# Redesigning a minibinder against RimP

The target was RimP from an unclassified Elusimicrobiota bacterium, a factor that helps the small ribosomal subunit mature. The site comprised an acidic helix, a neighboring β-strand and the loops around them. Every structure and binding outcome here was computed rather than measured.

Target sequence: MDKISEIEQAIKPVLTQNRFELIETQYRREDGRWVVRLFIDKSEDSGQAGGRVTLDDCARVSDLAGDALDTVNVVDSRYVLEVSSPGVNRPLKTEAHFKKAVGQPVKVSTYAPVAEGSLQKNFKGELVGFQNETLEVEDITSGRVSIPLPAVAKANLDLI

Starting binder, 63 residues: MLLSFLRWLKRKRRAIEVEDDGDDVIRASYYDEARGGRLYVIADLEDYQFTFIRERRPRRRRR

Predicted complex (target, then binder):
């Protein structure tokens, strides 16, 4: 099991219990320090209430996630824990995220080119559909492009 | 968002250190007695994103 999966396994239960969703986890060495970076949102139950993630929410999640990680010693050295709200241009990862984002501008990067004869790996435009684990994006440069979900390296809303 | 971040800063004690480099990112830090350390916060005004930053250490087992 890789380190990111261990981190997520340790913290997802306590975040879910506290009505938060874990959107993305990063674990990497930055500036001579190990950094665990978490992106959170409020769960779908709070999404109908229109609640935004506050700085106090980030602080609370930092305490909950940090205590969970330290109790199990998932990270076995000193580290920096960063907890971020998703911002306006939040990350899109799951099928549910993409389904909700249909009709909105997105930015998508892929691990490799997705169309024959094109080296393009970065796409920007309206997410016009999501079906069969495939994004349909109206890219500002290339027009309609189909991107399989497994090919997506990173995706965000692009609301500016 | 800027208003909510400024209100958050005002609720902290006067030991808050703020760095405003003239970009769209404001960085602040303060000592938190309950957590026993200096905490760091970042407000990205362009993306309307908050980040809360804290150093942590794993628990040791020695028995």
């Amino acid at each position: 099991m890789d380190k990111i999966s261990e981190i997520e396994q340790a913290i997802k239960p306590v975040l879910t219990q506290n009505r938060f969703e874990l959107i993305e986890t990063q674990y990497r060495r930055e500036d001579g320090r190990w950094v665990v970076r978490l992106f959170i949102d409020k769960s779908e139950d709070s999404g109908q209430a229109g609640g935004r993630v506050t700085l106090d929410d980030c602080a609370r999640v930092s305490d909950l996630a940090g205590d969970a990680l330290d109790t199990v010693n998932v990270v076995d050295s000193r580290y920096v824990l960063e907890v971020s709200s998703p911002g306006v241009n939040r990350p899109l990862k799951t099928e549910a995220h993409f389904k909700k984002a249909v009709g909105q501008p997105v930015k998508v990067s892929t691990y490799a080119p997705v169309a024959e004869g094109s080296l393009q790996k970065n796409f920007k435009g309206e997410l016009v559909g999501f079906q069969n684990e495939t994004l349909e994006v109206e890219d500002i440069t290339s027009g309609r492009v189909s991107i399989p979900l497994p090919a997506v390296a990173k995706a965000n809303l692009d609301l500016i | 968002m800027l208003l909510s971040f400024l209100r958050w800063l005002k609720r902290k004690r006067r030991a808050i250190e703020v760095e405003d480099d003239g970009d769209d990112v404001i960085r602040a830090s303060y000592y938190d007695e309950a957590r026993g350390g200096r905490l760091y916060v970042i407000a990205d005004l362009e993306d309307y994103q908050f980040t809360f930053i804290r150093e942590r250490r794993p628990r040791r087992r020695r028995r």

In the starting model, the binder's fourth strand paired with the target's Y79–S85 stretch, and its first helix lay against target L55 and D56. Each candidate was built on the best design so far, called the template, and compared with it.

## R56E and P58M

Together, R56E and P58M were predicted to weaken binding sharply. Binder R56 had formed salt bridges with target D67 and D70, while P58 rested on target D76 and S77. The candidate had no reliable docked structure. Glutamate facing those aspartates may have been repelled, though P58M could also have contributed.

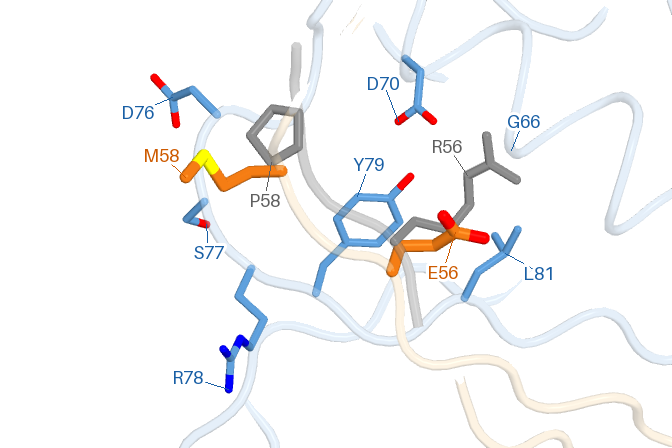
R56E and P58M near target D70, D76 and Y79, with old side chains in gray, new ones in orange and target residues in blue. These views use one predicted model apiece and draw its polar contacts as dashes; some don't hold up in repeat predictions, and the text doesn't count them.

## Q49N and E55I

Introducing Q49N and E55I left predicted affinity about the same. On the binder's fourth strand, N49 touched target S85 but lacked glutamine's hydrogen bond to that backbone. I55 replaced a salt bridge to target R78 with packing. Neither polar contact seemed essential, and the template stayed.

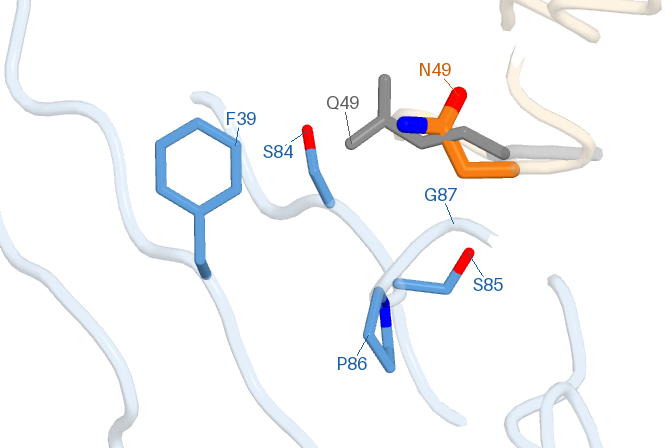
Q49N beside target S84, S85 and G87.

## D47N

The computed outcome for D47N was a gain over the template. This binder loop residue made the same backbone hydrogen bond with target V88 before and after, so the contacts did not explain the result. Shedding a negative charge near an acidic protein may have helped. D47N was carried forward.

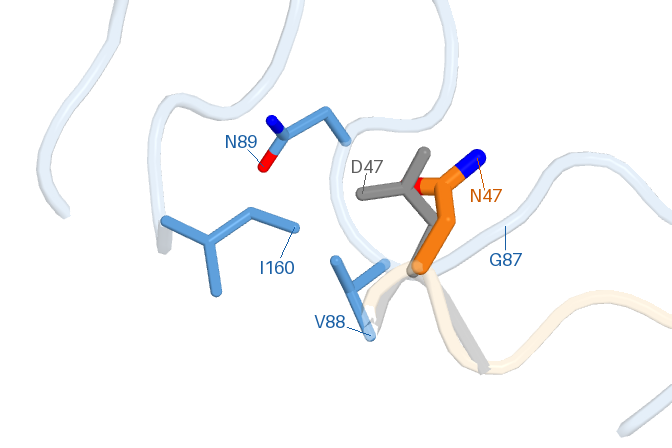
D47N near target V88 and N89.

## N47W and F52W

With N47W and F52W, the candidate was likely a far poorer binder than the template. Binder N47 had bonded to target V88, and F52 had nestled against C58, A59 and S62 on the target helix. No dependable complex emerged. Tryptophan may have been too bulky at either position.

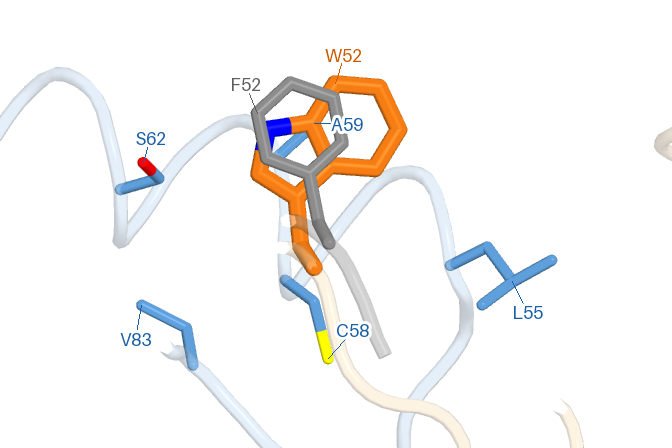
F52W among target C58, A59 and S62.

## N47S, F52Y and R54L

N47S, F52Y and R54L greatly weakened modelled binding. The candidate could not be placed on the target with confidence. Tyrosine added a hydroxyl where binder F52 met the target helix, leucine could not make R54's salt bridge to target D63, and serine altered the loop beside target V88. Any of these could have mattered.

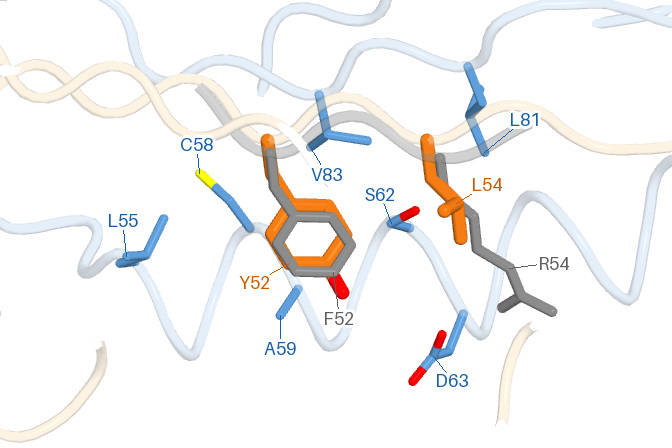
F52Y and R54L near target A59, S62 and D63.

## R56M and R61E

Introducing R56M and R61E made little difference to expected affinity. Binder M56 lost the salt bridges to target D67 and D70 but still lay across G66, Y79 and L81, suggesting that arginine's long, greasy stem did much of the work. In the binder's tail, E61 paired with target R78 where R61 had paired with D76. The template stayed.

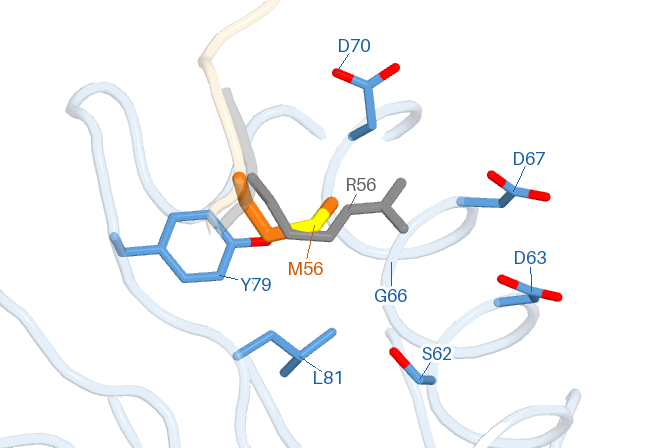
R56M beside target G66, Y79 and L81.

## T51N and R61H

For T51N with R61H, the predicted outcome was a large loss. Binder N51 kept the hydrogen bond to target S84 and added contact with E82, while H61 lost the salt bridge to target D76. These shifts hardly explained so large a drop. Asparagine generally suits a β-strand less well than threonine, which may have contributed.

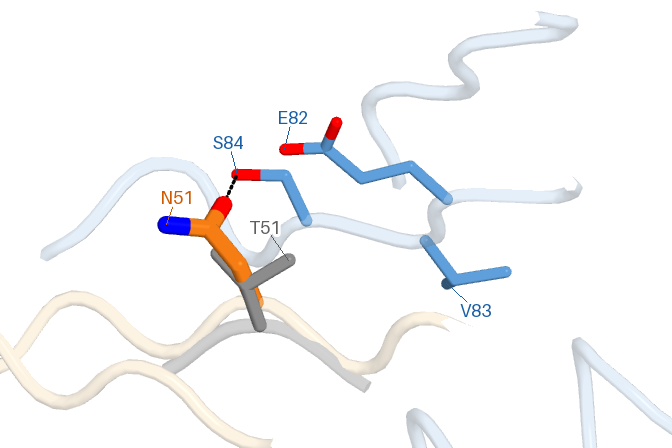
T51N near target E82, V83 and S84.

## F5A, Q49E and R54I

F5A, Q49E and R54I likely made a much poorer binder, with no trustworthy binding mode. Alanine removed the binder ring that had covered target L55, glutamate could not donate Q49's hydrogen bond to the target's S85 backbone, and isoleucine could not bridge to target D63. Their separate effects were unresolved.

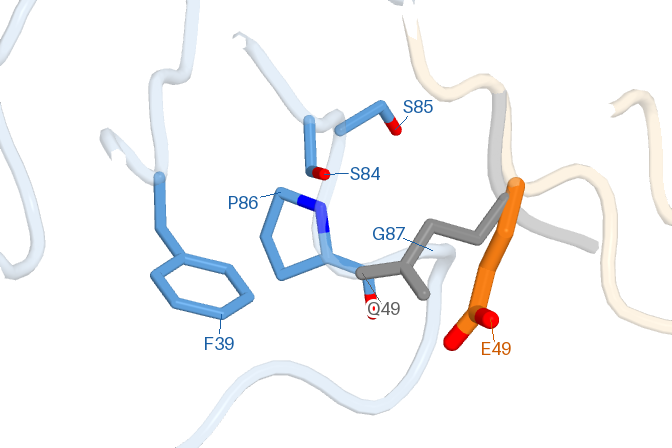
Q49E near target S84, S85 and G87.

## R11E, Q49V and R59Y

R11E, Q49V and R59Y were computed to weaken binding severely. The charge reversal at binder position 11 removed a salt bridge to target D56, and V49 only grazed target S84–G87. In the tail, Y59 rested on target D70 and T71 instead of bonding to N73. Putting an acid on the helix facing D56 was one plausible cause.

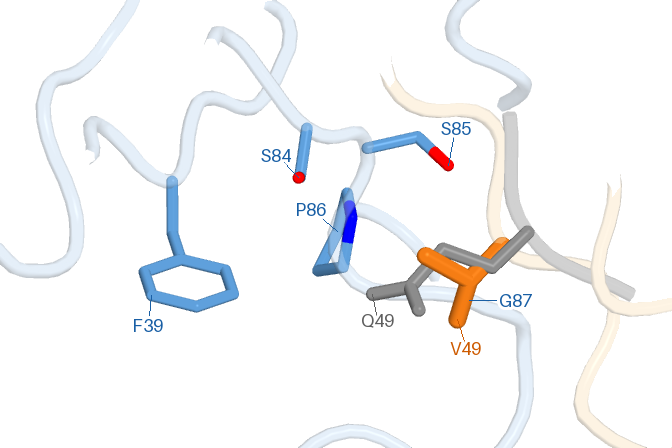
Q49V along target S84 through G87.

## R35V and F52T

Introducing R35V and F52T decreased predicted affinity. Binder V35 lost the salt bridge to target D63, and the binder's own D32 now sat near that acid. T52 kept its backbone pairing with target V83 and hydrogen-bonded to C58, but no longer reached S62. Thinner packing and charge repulsion may both have counted.

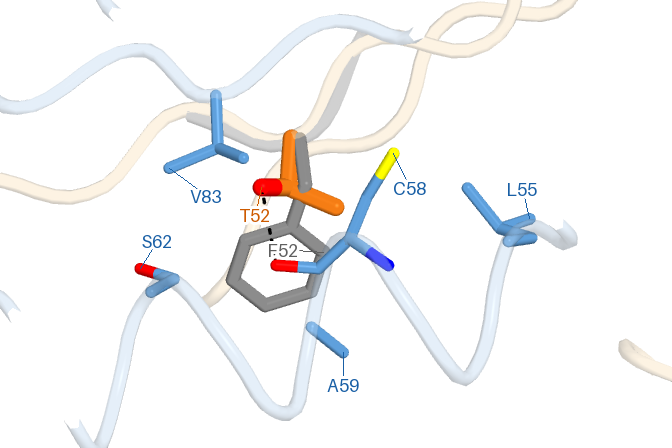
F52T among target C58, A59 and V83.

## F52A and R56Y

The modelled outcome for F52A with R56Y was a loss. Both binder positions kept their backbone pairing, but A52's packing shrank to target C58 and Y56's to target Y79, without the salt bridges to D67 and D70. Binder R35 picked up D67, apparently too little to compensate.

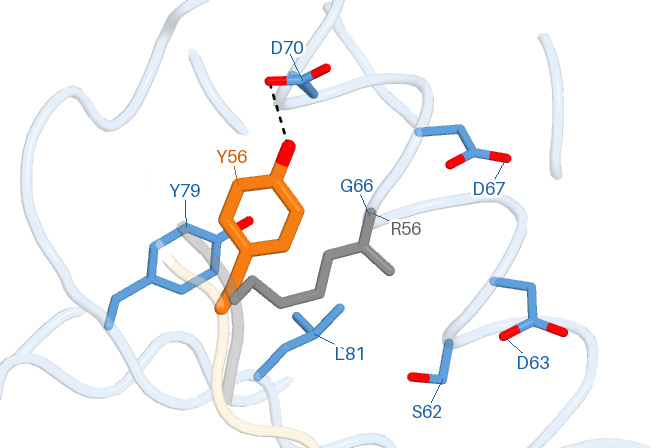
R56Y near target D67, D70 and Y79.

## F5L, F50L and E55K

With F5L, F50L and E55K, the binder was likely on par with the template. Binder L50 preserved the packing on target T54 and L55 and the bonds to S85, suggesting that a ring was unnecessary there. L5 only brushed target L55, and K55 left target R78 to sit near the like-charged target R33. None was kept.

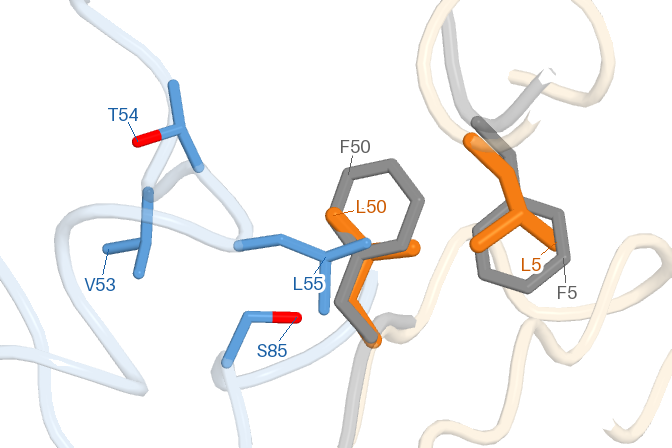
F50L and F5L around target T54, L55 and S85.

## Q49Y, E55D and R56Y

Q49Y, E55D and R56Y weakened predicted binding greatly, leaving no credible docked arrangement. These binder positions had met target S84–G87, R78 and the patch around Y79, respectively. R56Y had still docked when paired with F52A, so it was probably not the sole cause.

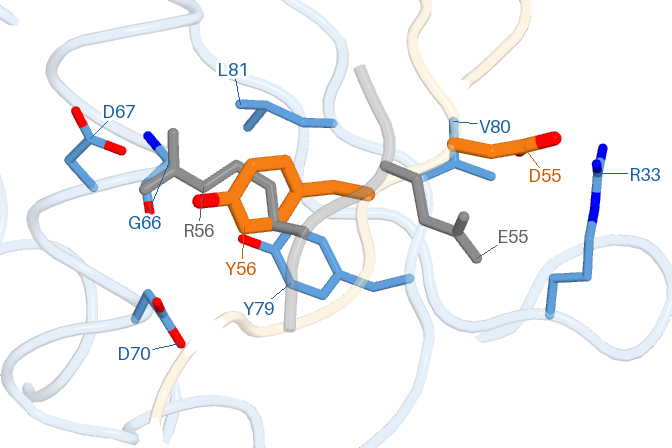
R56Y and E55D near target R33, Y79 and V80.

## F52K

Introducing F52K alone caused a steep fall in computed affinity. No convincing complex formed. Binder F52 had filled a largely uncharged spot against target C58, A59 and S62, where burying lysine's charge would probably be costly.

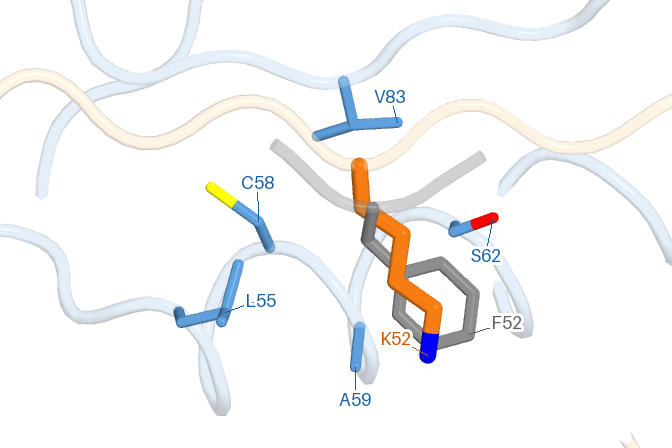
F52K among target C58, A59 and S62.

## W8F and R35Y

The predicted outcome for W8F with R35Y was a gain. On the binder's first helix, F8 gave up tryptophan's hydrogen bond to target D56 and packed against both L55 and D56. Y35 lost the salt bridge to target D63 and made no lasting contact. The smaller ring at position 8 may have fitted better, but the contacts gave no clear explanation. Both substitutions entered the template.

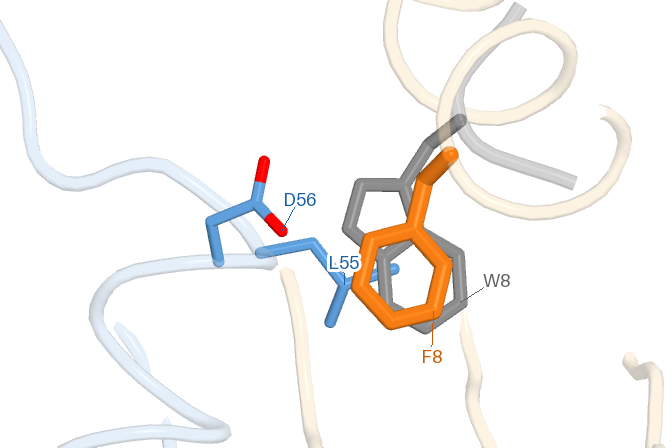
W8F against target L55 and D56.

## S4Y, Y48E and R61E

S4Y, Y48E and R61E likely made a better binder than the template. Binder S4 had made no steady contact, whereas Y4 packed on target T54 and L55 and hydrogen-bonded to D56 and the nearby backbone. E48 traded packing on target V88 for a salt bridge with target R52. E61 only skimmed target D76–R78, while binder R62 gained a salt bridge to target D70. The new contacts plausibly helped, though no single substitution could be credited. All three were carried forward.

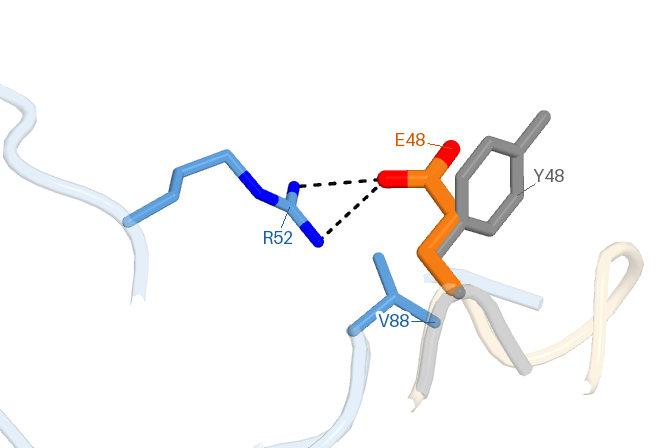
Y48E near target R52 and V88.

## V41I

V41I was predicted to weaken binding dramatically. This residue on the binder's third strand packed against target L55 both before and after, so the contacts left the drop unexplained. The extra carbon may have crowded the cluster around that leucine.

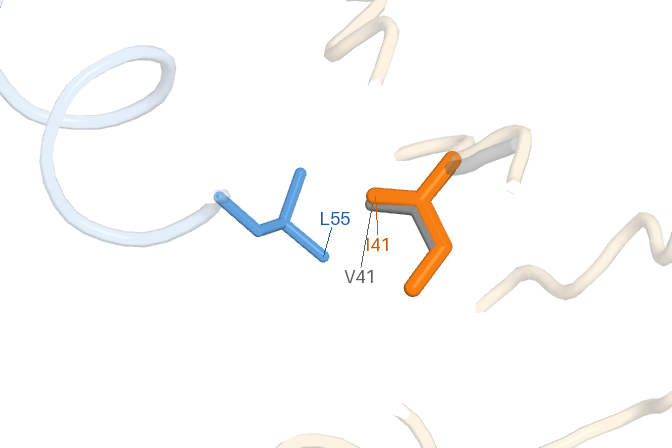
V41I next to target L55.

## N47F, Q49T and R56Q

Introducing N47F, Q49T and R56Q greatly decreased expected affinity. Binder F47 lost the backbone bond to target V88 and lay against K154 and N156 instead, while T49 exchanged the bond to target S85 for contact with P86. Q56 hydrogen-bonded to target D70 but let go of G66, D67 and L81. Both ends of the paired strand seemed to have loosened.

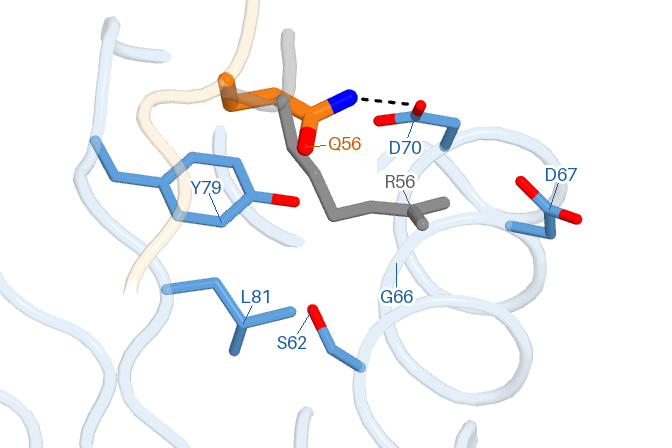
R56Q near target D67, D70 and Y79.

## F50D

For F50D, the computed outcome was a loss. Binder D50 kept its backbone bonds to target S85, still touched L55 and gained a salt bridge with target R52. However, it lost contact with target T54, and binder Y4 slipped off target L55. Given leucine's earlier showing, this position appeared to prefer a hydrophobic side chain.

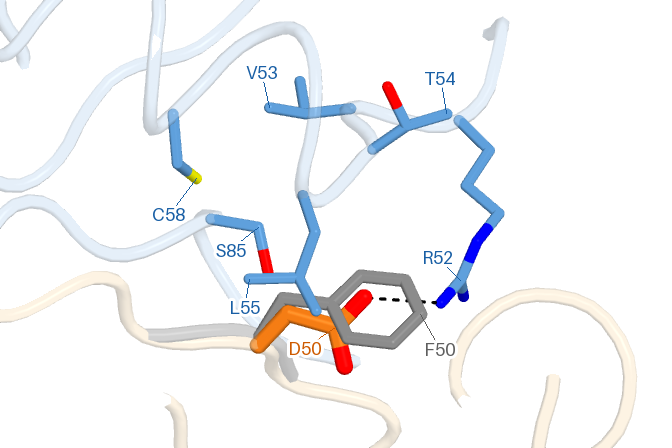
F50D near target R52, T54 and L55.

## The final design

The best design was the template that emerged from S4Y, Y48E and R61E, which also carried D47N, W8F and R35Y. It was predicted to bind far better than the starting design, with a confidently modelled interface.

Final sequence: MLLYFLRFLKRKRRAIEVEDDGDDVIRASYYDEAYGGRLYVIADLENEQFTFIRERRPRRERR

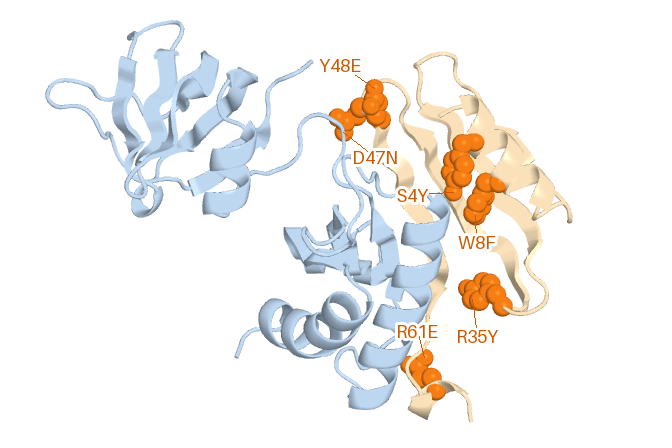
The final complex, with the target in pale blue, the binder in pale orange and side chains that differ from the start as orange spheres.

## What this target wants from a binder

The predictions favored a binder strand paired with target Y79, L81, V83 and S85, plus a hydrophobic cluster around target L55. Binder Y4, F5, F8, V41, F50 and F52 formed that cluster. Position 52 did best with phenylalanine, as every candidate replacing it fared worse, though only lysine was tested alone. Position 50 appeared to accept leucine but not aspartate, and position 41 preferred valine to isoleucine.

Binder position 56 seemed to need a long, flexible side chain, arginine or methionine, across target G66, Y79 and L81. Asparagine was favored over aspartate at 47, and threonine was the safer choice at 51. Around the edges, the best model matched charges: binder R11, R54, R56 and R62 met target D56, D63, D67 and D70, and binder E48 met target R52.

The predictions argued against charge at binder position 52, an acid at 50, extra bulk at 41 and, less certainly, acids at 11 or 56. Several salt bridges proved dispensable in the models, and a new one did not make up for disturbed packing around target L55.